User: How can a nanobody grip a mostly helical surface where hydrophobic side chains lie among arginines, serines and an aspartate? The target is an anti-sigma factor antagonist from Clostridia.

Target sequence: MPVTIETNGSTMTARLSGELDHHHTQKLREEIDRSVQKERPARLALDFSGVEFMDSSGIGLVLGRYRMMQELNGKLVLRAMPPHIRRVMRVAGIGSLEIEEESCV

Starting nanobody: QVQLVESGGGLVQAGGSLRLSCAASGSISIILAYGWYRQAPGKQRDFLAVIFRSGGTNYADSVKGRFTISRDNAKNTAYLQMNSLKVEDTAVYYCAALSASDLSTVYWGQGTQVTVSS

Co-folded model of the target and the binder:
């Protein structure tokens, strides 16, 4: 499943969809990382509005992008999380990190 | 509905070890993830570790290398092995679970006290 990436000013948005599991996350990570390295945004927003399911692979995607943005002195934003995805994030400890959350616009 | 009961807490000297258990019961089909948290008096509840059914884990930096989360799916039980305990690890320890069949609620146990003496 391709990721949709767009940049508006200093914010890059990666729109995720479907299932964030072992089979789907490797390609997403590579595409997001390539775009971030090229454009070096101040903010990377991961949009979860189309995400139906996520497991530990999806958590790894979030944690890896958090670390990458910390190294770039930028911010990771989690955007438009459906309630069930927010619950997975909470149980997995994402809330203990300095990560901004935004509602869908 | 899922009920969680923590056990294994107690008093231990600094440098010691404890193993906590979290037994899940009730209307259980599959537990997607178990998490461990702790709360010291007057502080927020802090994340410690999570383990997914697939075996993937995440740890808070403060406990990485000292604490190990594991699960036994046949027993619907999660464990937290705590080694090299420090006085600052003193807290009430809570288990959390997310059931694959009920994503509307994070289930929490009532907690077990761990006290680390110097």

Expert: It has to cover the nonpolar patch while leaving polar groups with water or hydrogen-bond partners. All structures and binding outcomes here are computed, not measured. Numbering is sequential along each chain rather than by an antibody scheme, and mutations are always in the binder.

At the start, binder F52 in CDR2 lies against target D55, S56, I59, V88 and A92. Binder F47, V50 and L98 gather around target V91 and A92, Y37 of the binder hydrogen bonds to the backbone of target R90 and V91, and CDR3 meets target R87.

User: Is predicted binding lower or higher after G56H?

Expert: Much lower. Binder G56 in CDR2 only grazes target S56, and with histidine there the complex cannot be placed reliably. The ring may be too bulky for this spot.

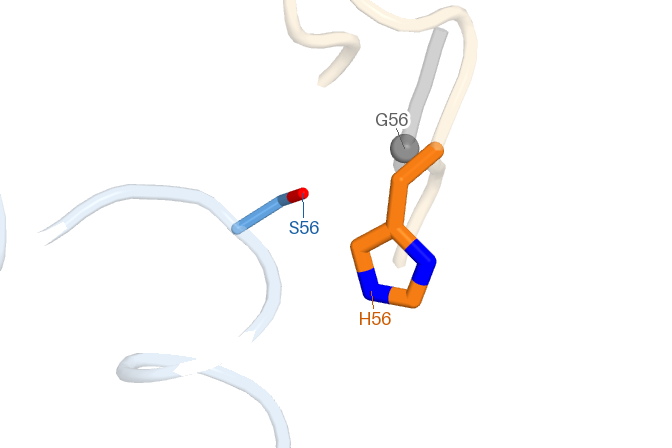
G56H beside target S56, with the old residue in gray, the new one in orange and the target in blue. Each close-up shows one of several predicted models, with close polar atoms joined by dashes; the text goes by what most predictions agree on, which may be fewer bonds.

User: So if I introduce G56A+S104G, does binding go down?

Expert: Yes, it is predicted to drop sharply. Binder G56 brushed target S56, and the backbone of S104 in CDR3 hydrogen bonded to target R87. The mutant has no dependable bound structure, and neither mutation can be blamed separately.

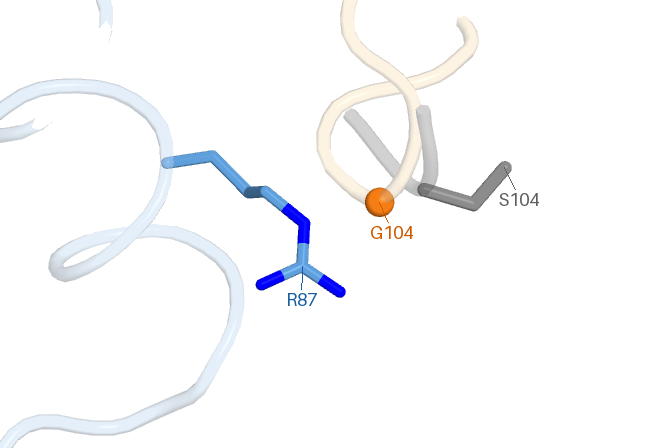
S104G with target R87.

User: Does A33G retain, exceed or fall short of the starting design's binding?

Expert: It falls far short in the prediction. Binder A33 in CDR1 makes only light contact with target V91, yet without its methyl group the binding mode becomes uncertain. Glycine may leave the loop too flexible.

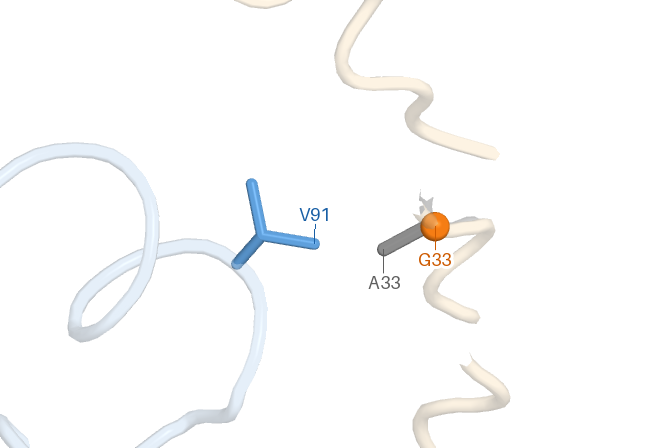
A33G with target V91.

User: Is binding lower or higher after V106I?

Expert: Higher, as modelled, making this the best design so far. Binder V106 in CDR3 rested against target R87 and V91, and isoleucine also reaches target R90, although binder Y37 loses its hydrogen bond to the target V91 backbone. Arginine has a nonpolar stem below its charged tip, which the extra carbon plausibly helps to cover.

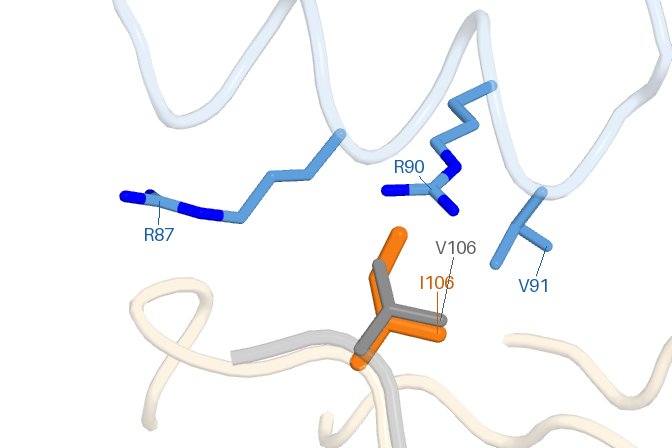
V106I with target R87, R90 and V91.

User: If I add G56L+L103P to that design, does binding go down?

Expert: Yes, predicted binding falls steeply. Binder L56 gains contact with target S56 and I59, but position 103 in CDR3 gives up its packing against target H84 and its backbone hydrogen bond to target R87. Binder F52 also loses target D55, and binder I106 loses target R90. Proline may distort CDR3, though the leucine could share the blame.

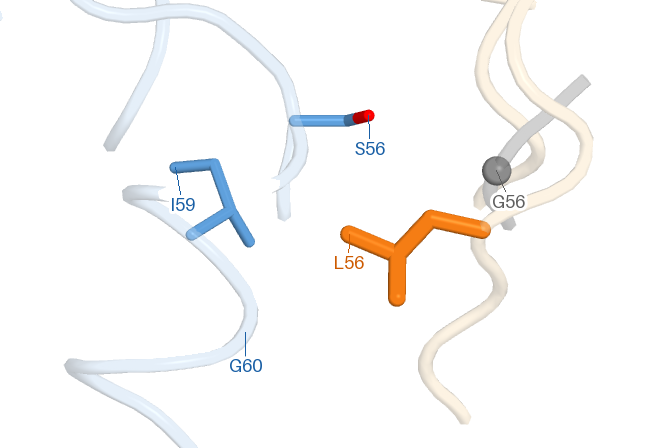
G56L with target S56, I59 and G60.

User: Does V50L+N58I match, exceed or fall short of the best design so far?

Expert: Its computed binding falls far short. In CDR2, V50 sat against target V91 and A92, while N58 touched target L63 and hydrogen bonded to the target A92 backbone. No trustworthy arrangement emerges for the mutant. Leucine might crowd a snug site, but the two effects cannot be separated.

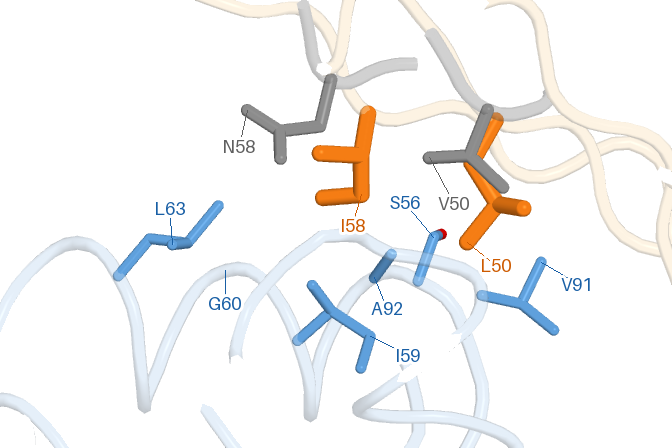
V50L+N58I with target S56, I59, G60, L63, V91 and A92.

User: Does S54D make binding lower or higher?

Expert: Higher in the prediction, so S54D is carried forward with V106I. Aspartate keeps the hydrogen bond that this CDR2 serine made to target S56, and binder L32 picks up a contact with target F53. However, the new negative charge sits near target D55, which would normally be unfavorable, so the contacts do not fully explain the gain.

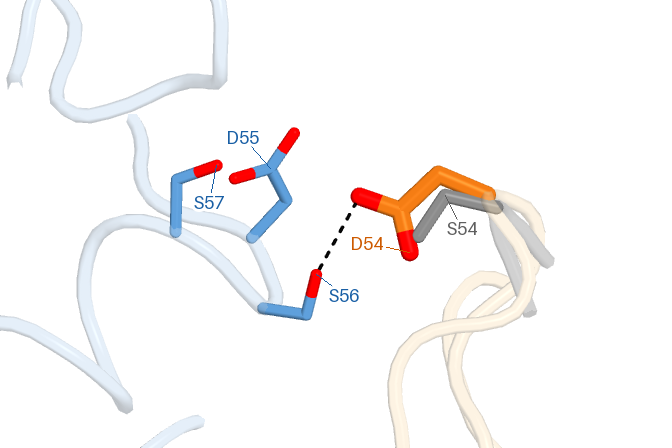
S54D with target D55, S56 and S57.

User: So if I now introduce I106A, does binding go down?

Expert: Yes, it is expected to drop, and isoleucine stays. Binder I106 leaned on target R87 and R90, whereas alanine only skims target R87 and V91. Binder S104 gains a backbone hydrogen bond to target R87, which apparently cannot replace the packing of a larger side chain.

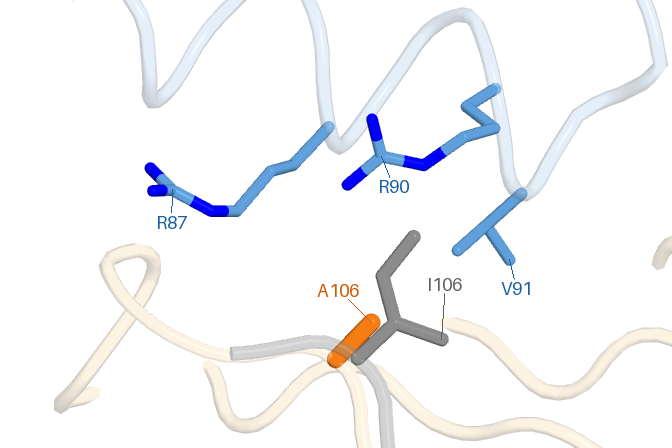
I106A with target R87, R90 and V91.

User: Does F52L retain, exceed or fall short of the binding of the best design so far?

Expert: It is predicted to fall short by a wide margin. The ring of binder F52 stretched from target D55, S56 and I59 across to V88 and A92, and the leucine mutant finds no convincing fit. Leucine is also hydrophobic, which suggests that the ring's size and flat shape matter.

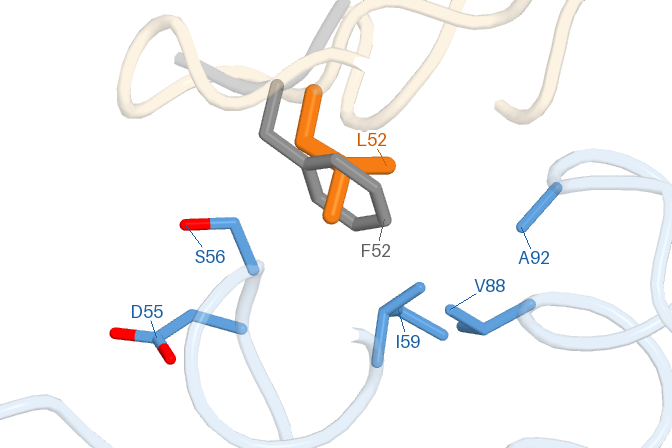
F52L with target D55, S56, I59, V88 and A92.

User: Is binding lower or higher after N58E?

Expert: Far lower, by the prediction. Binder N58 met target L63 and the backbone of target A92, but the mutant's placement is unresolved. Glutamate cannot donate a hydrogen bond as asparagine does, and its charge is probably costly beside this nonpolar surface.

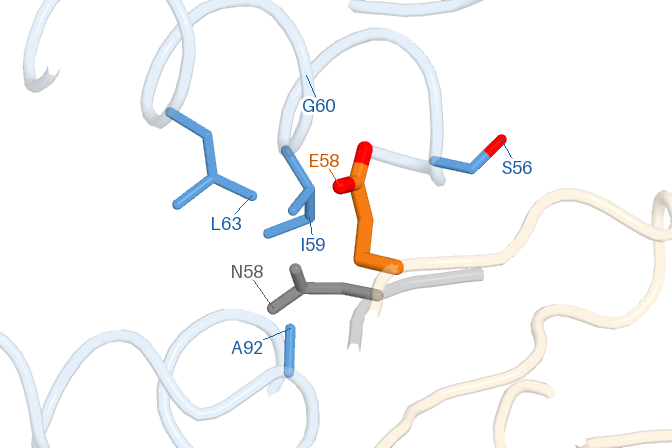
N58E with target S56, I59, G60, L63 and A92.

User: If I introduce G35D+F52I, does binding go down?

Expert: Yes, modelled binding drops heavily, with no reliable complex to inspect. Binder G35 in CDR1 lay just within reach of target V91, so aspartate may force a charge against it. F52I meanwhile removes the ring that covered target I59, V88 and A92. Either could be responsible.

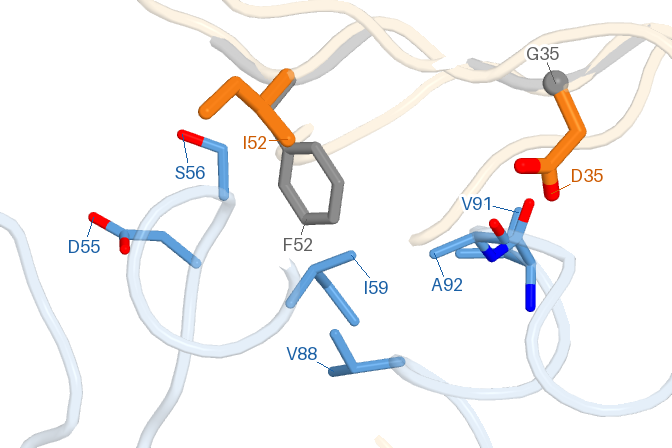
G35D+F52I laid onto the earlier design's pose, with target D55, S56, I59, V88, V91 and A92.

User: Does L32T retain the current binding, exceed it or fall short?

Expert: It retains about the same predicted binding and is not carried forward. Binder L32 in CDR1 touched target F53, while threonine makes no lasting contact with the target. That interaction seems to contribute little.

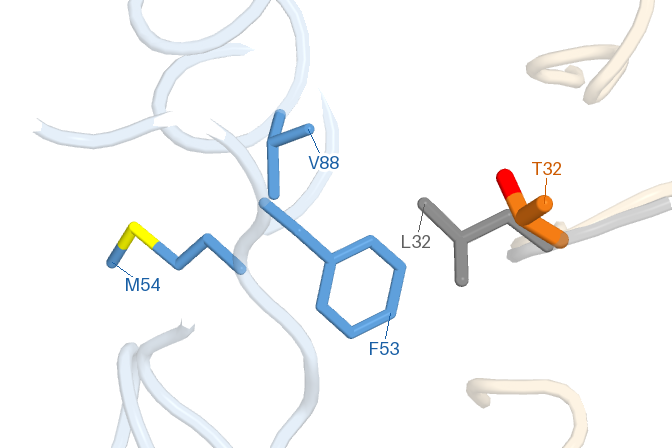
L32T with target F53, M54 and V88.

User: Is binding lower or higher with F52I alone?

Expert: Much lower, as computed. The phenylalanine's broad contact around target I59, V88 and A92 gives way to an uncertain binding mode. Like leucine, isoleucine seems a poor substitute for the flat ring. F52I is thus damaging without G35D, whose own effect remains unknown.

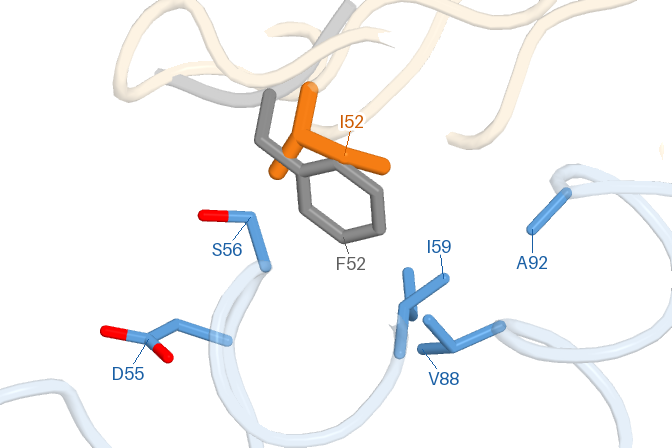
F52I with target D55, S56, I59, V88 and A92.

User: So with G35S+G56S, does binding go down?

Expert: No, it is predicted to hold steady, and the best design so far keeps its glycines. Binder S35 packs against target V91 and hydrogen bonds to its backbone, while the binder's new S56, like the glycine, only grazes target S56. Binder L103 gains target V88, and binder S104 gains a backbone hydrogen bond to target R87.

Elsewhere, binder L32 loses target F53, binder F52 loses target V88, and binder D54 is no longer close to target D55. These changes may cancel, and the small side chains appear tolerable as a pair.

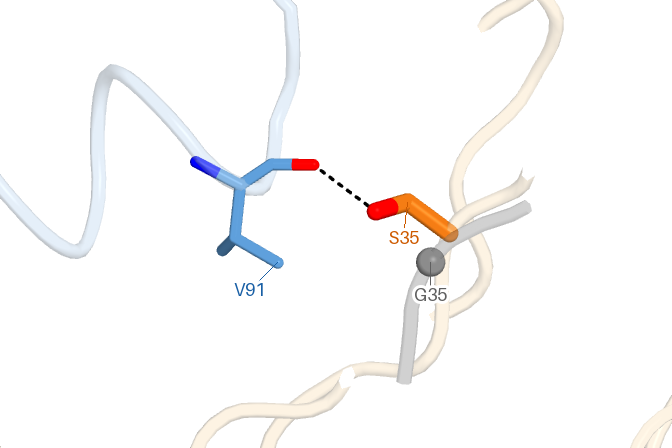
G35S with target V91.

User: Does F52H+L103N match, exceed or fall short of the best design so far?

Expert: It falls far short in predicted binding, and no credible pose appears. Binder F52 covered the patch around target I59 and V88, while binder L103 touched target H84 and bonded through its backbone to target R87. Both replacements are more polar and may suit these surfaces less well, but their shares are unknown.

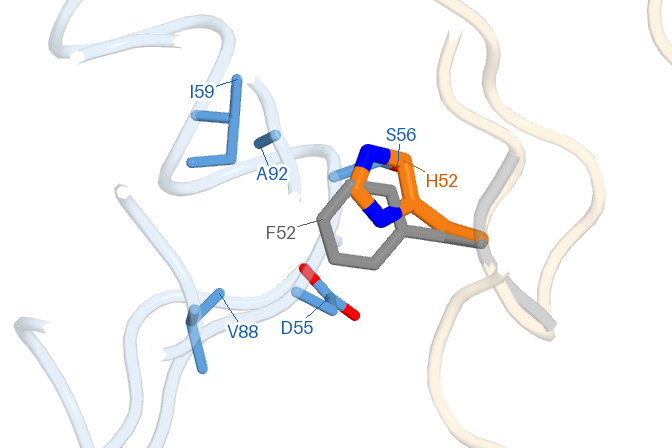
F52H laid onto the earlier design's pose, with target D55, S56, I59, V88 and A92.

User: Is binding lower or higher after A33P+N58F?

Expert: Higher, as modelled, and both mutations join the best design so far. Binder P33 rests against target V91, which alanine hardly reached. Binder F58 trades asparagine's hydrogen bond to the target A92 backbone for packing along target S56, I59 and G60, keeping target L63. Binder D54 adds a hydrogen bond to the target S56 backbone, while binder L32 loses target F53.

Target G60 has no side chain, so it plausibly lets a ring lie close to the helix, and proline may stiffen CDR1. Neither mutation can be credited alone.

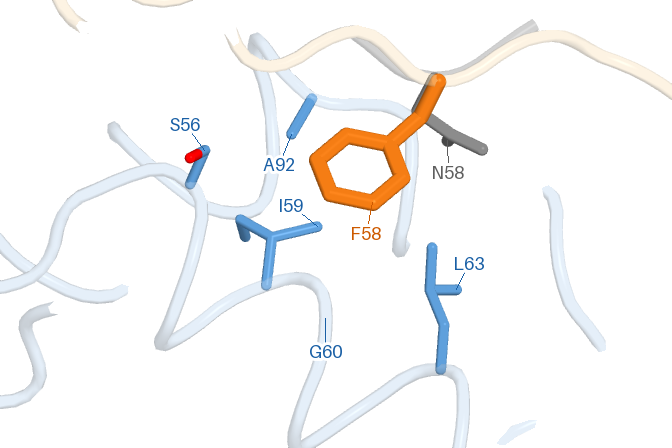
N58F with target S56, I59, G60, L63 and A92.

User: If I introduce I28V, does binding go down?

Expert: No, computed binding is essentially unchanged, and I28 stays. Neither side chain at this CDR1 position keeps contact with the target, which probably explains why trimming it matters little.

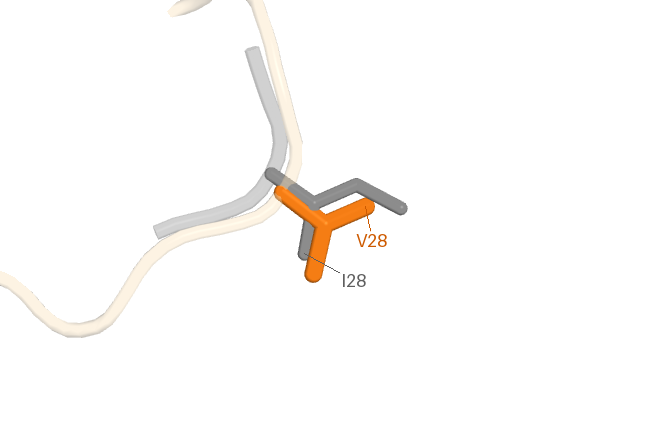
I28V, with no target residue close enough to be drawn.

User: Which design is best overall, and what does this target want from a binder?

Expert: The best carries A33P+S54D+N58F+V106I. It has a confidently modelled interface and is predicted to bind far better than the start.

Final nanobody: QVQLVESGGGLVQAGGSLRLSCAASGSISIILPYGWYRQAPGKQRDFLAVIFRDGGTFYADSVKGRFTISRDNAKNTAYLQMNSLKVEDTAVYYCAALSASDLSTIYWGQGTQVTVSS

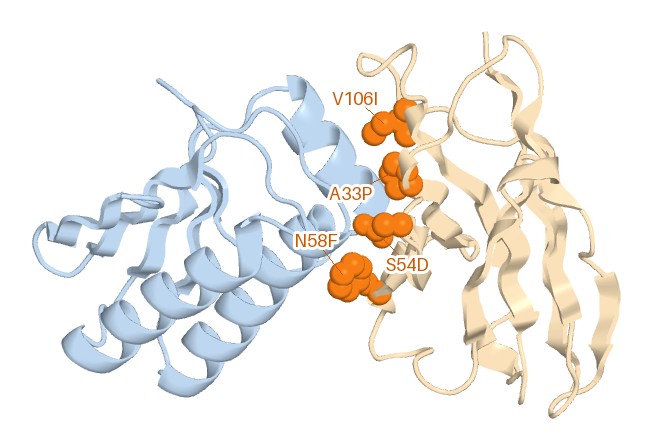
The whole final complex, with the target in pale blue, the binder in pale orange and the side chains that differ from the start as orange spheres.

The predictions favor broad nonpolar cover over target I59, L63, V88, V91 and A92. On the binder, that means phenylalanine at 52, supported by F47, V50 and L98, with P33 and F58 favored as a pair. At binder position 106, beside target R87 and R90, isoleucine does better than valine or alanine.

Hydrogen bonds border this core: binder Y37 to the target R90 backbone, the backbones of binder L103 and S104 to target R87, and binder D54 to target S56. Aspartate is favored over serine there despite nearby target D55. Binder K64 also lies near a like charge, target R67, with untested effect.

On the binder, the predictions argue against aliphatic replacements at 52, glycine at 33, histidine at 56, glutamate at 58 and alanine at 106. Mutations at 50, 103 and 104 fare poorly too, but appear only in pairs, so the case against them is less certain.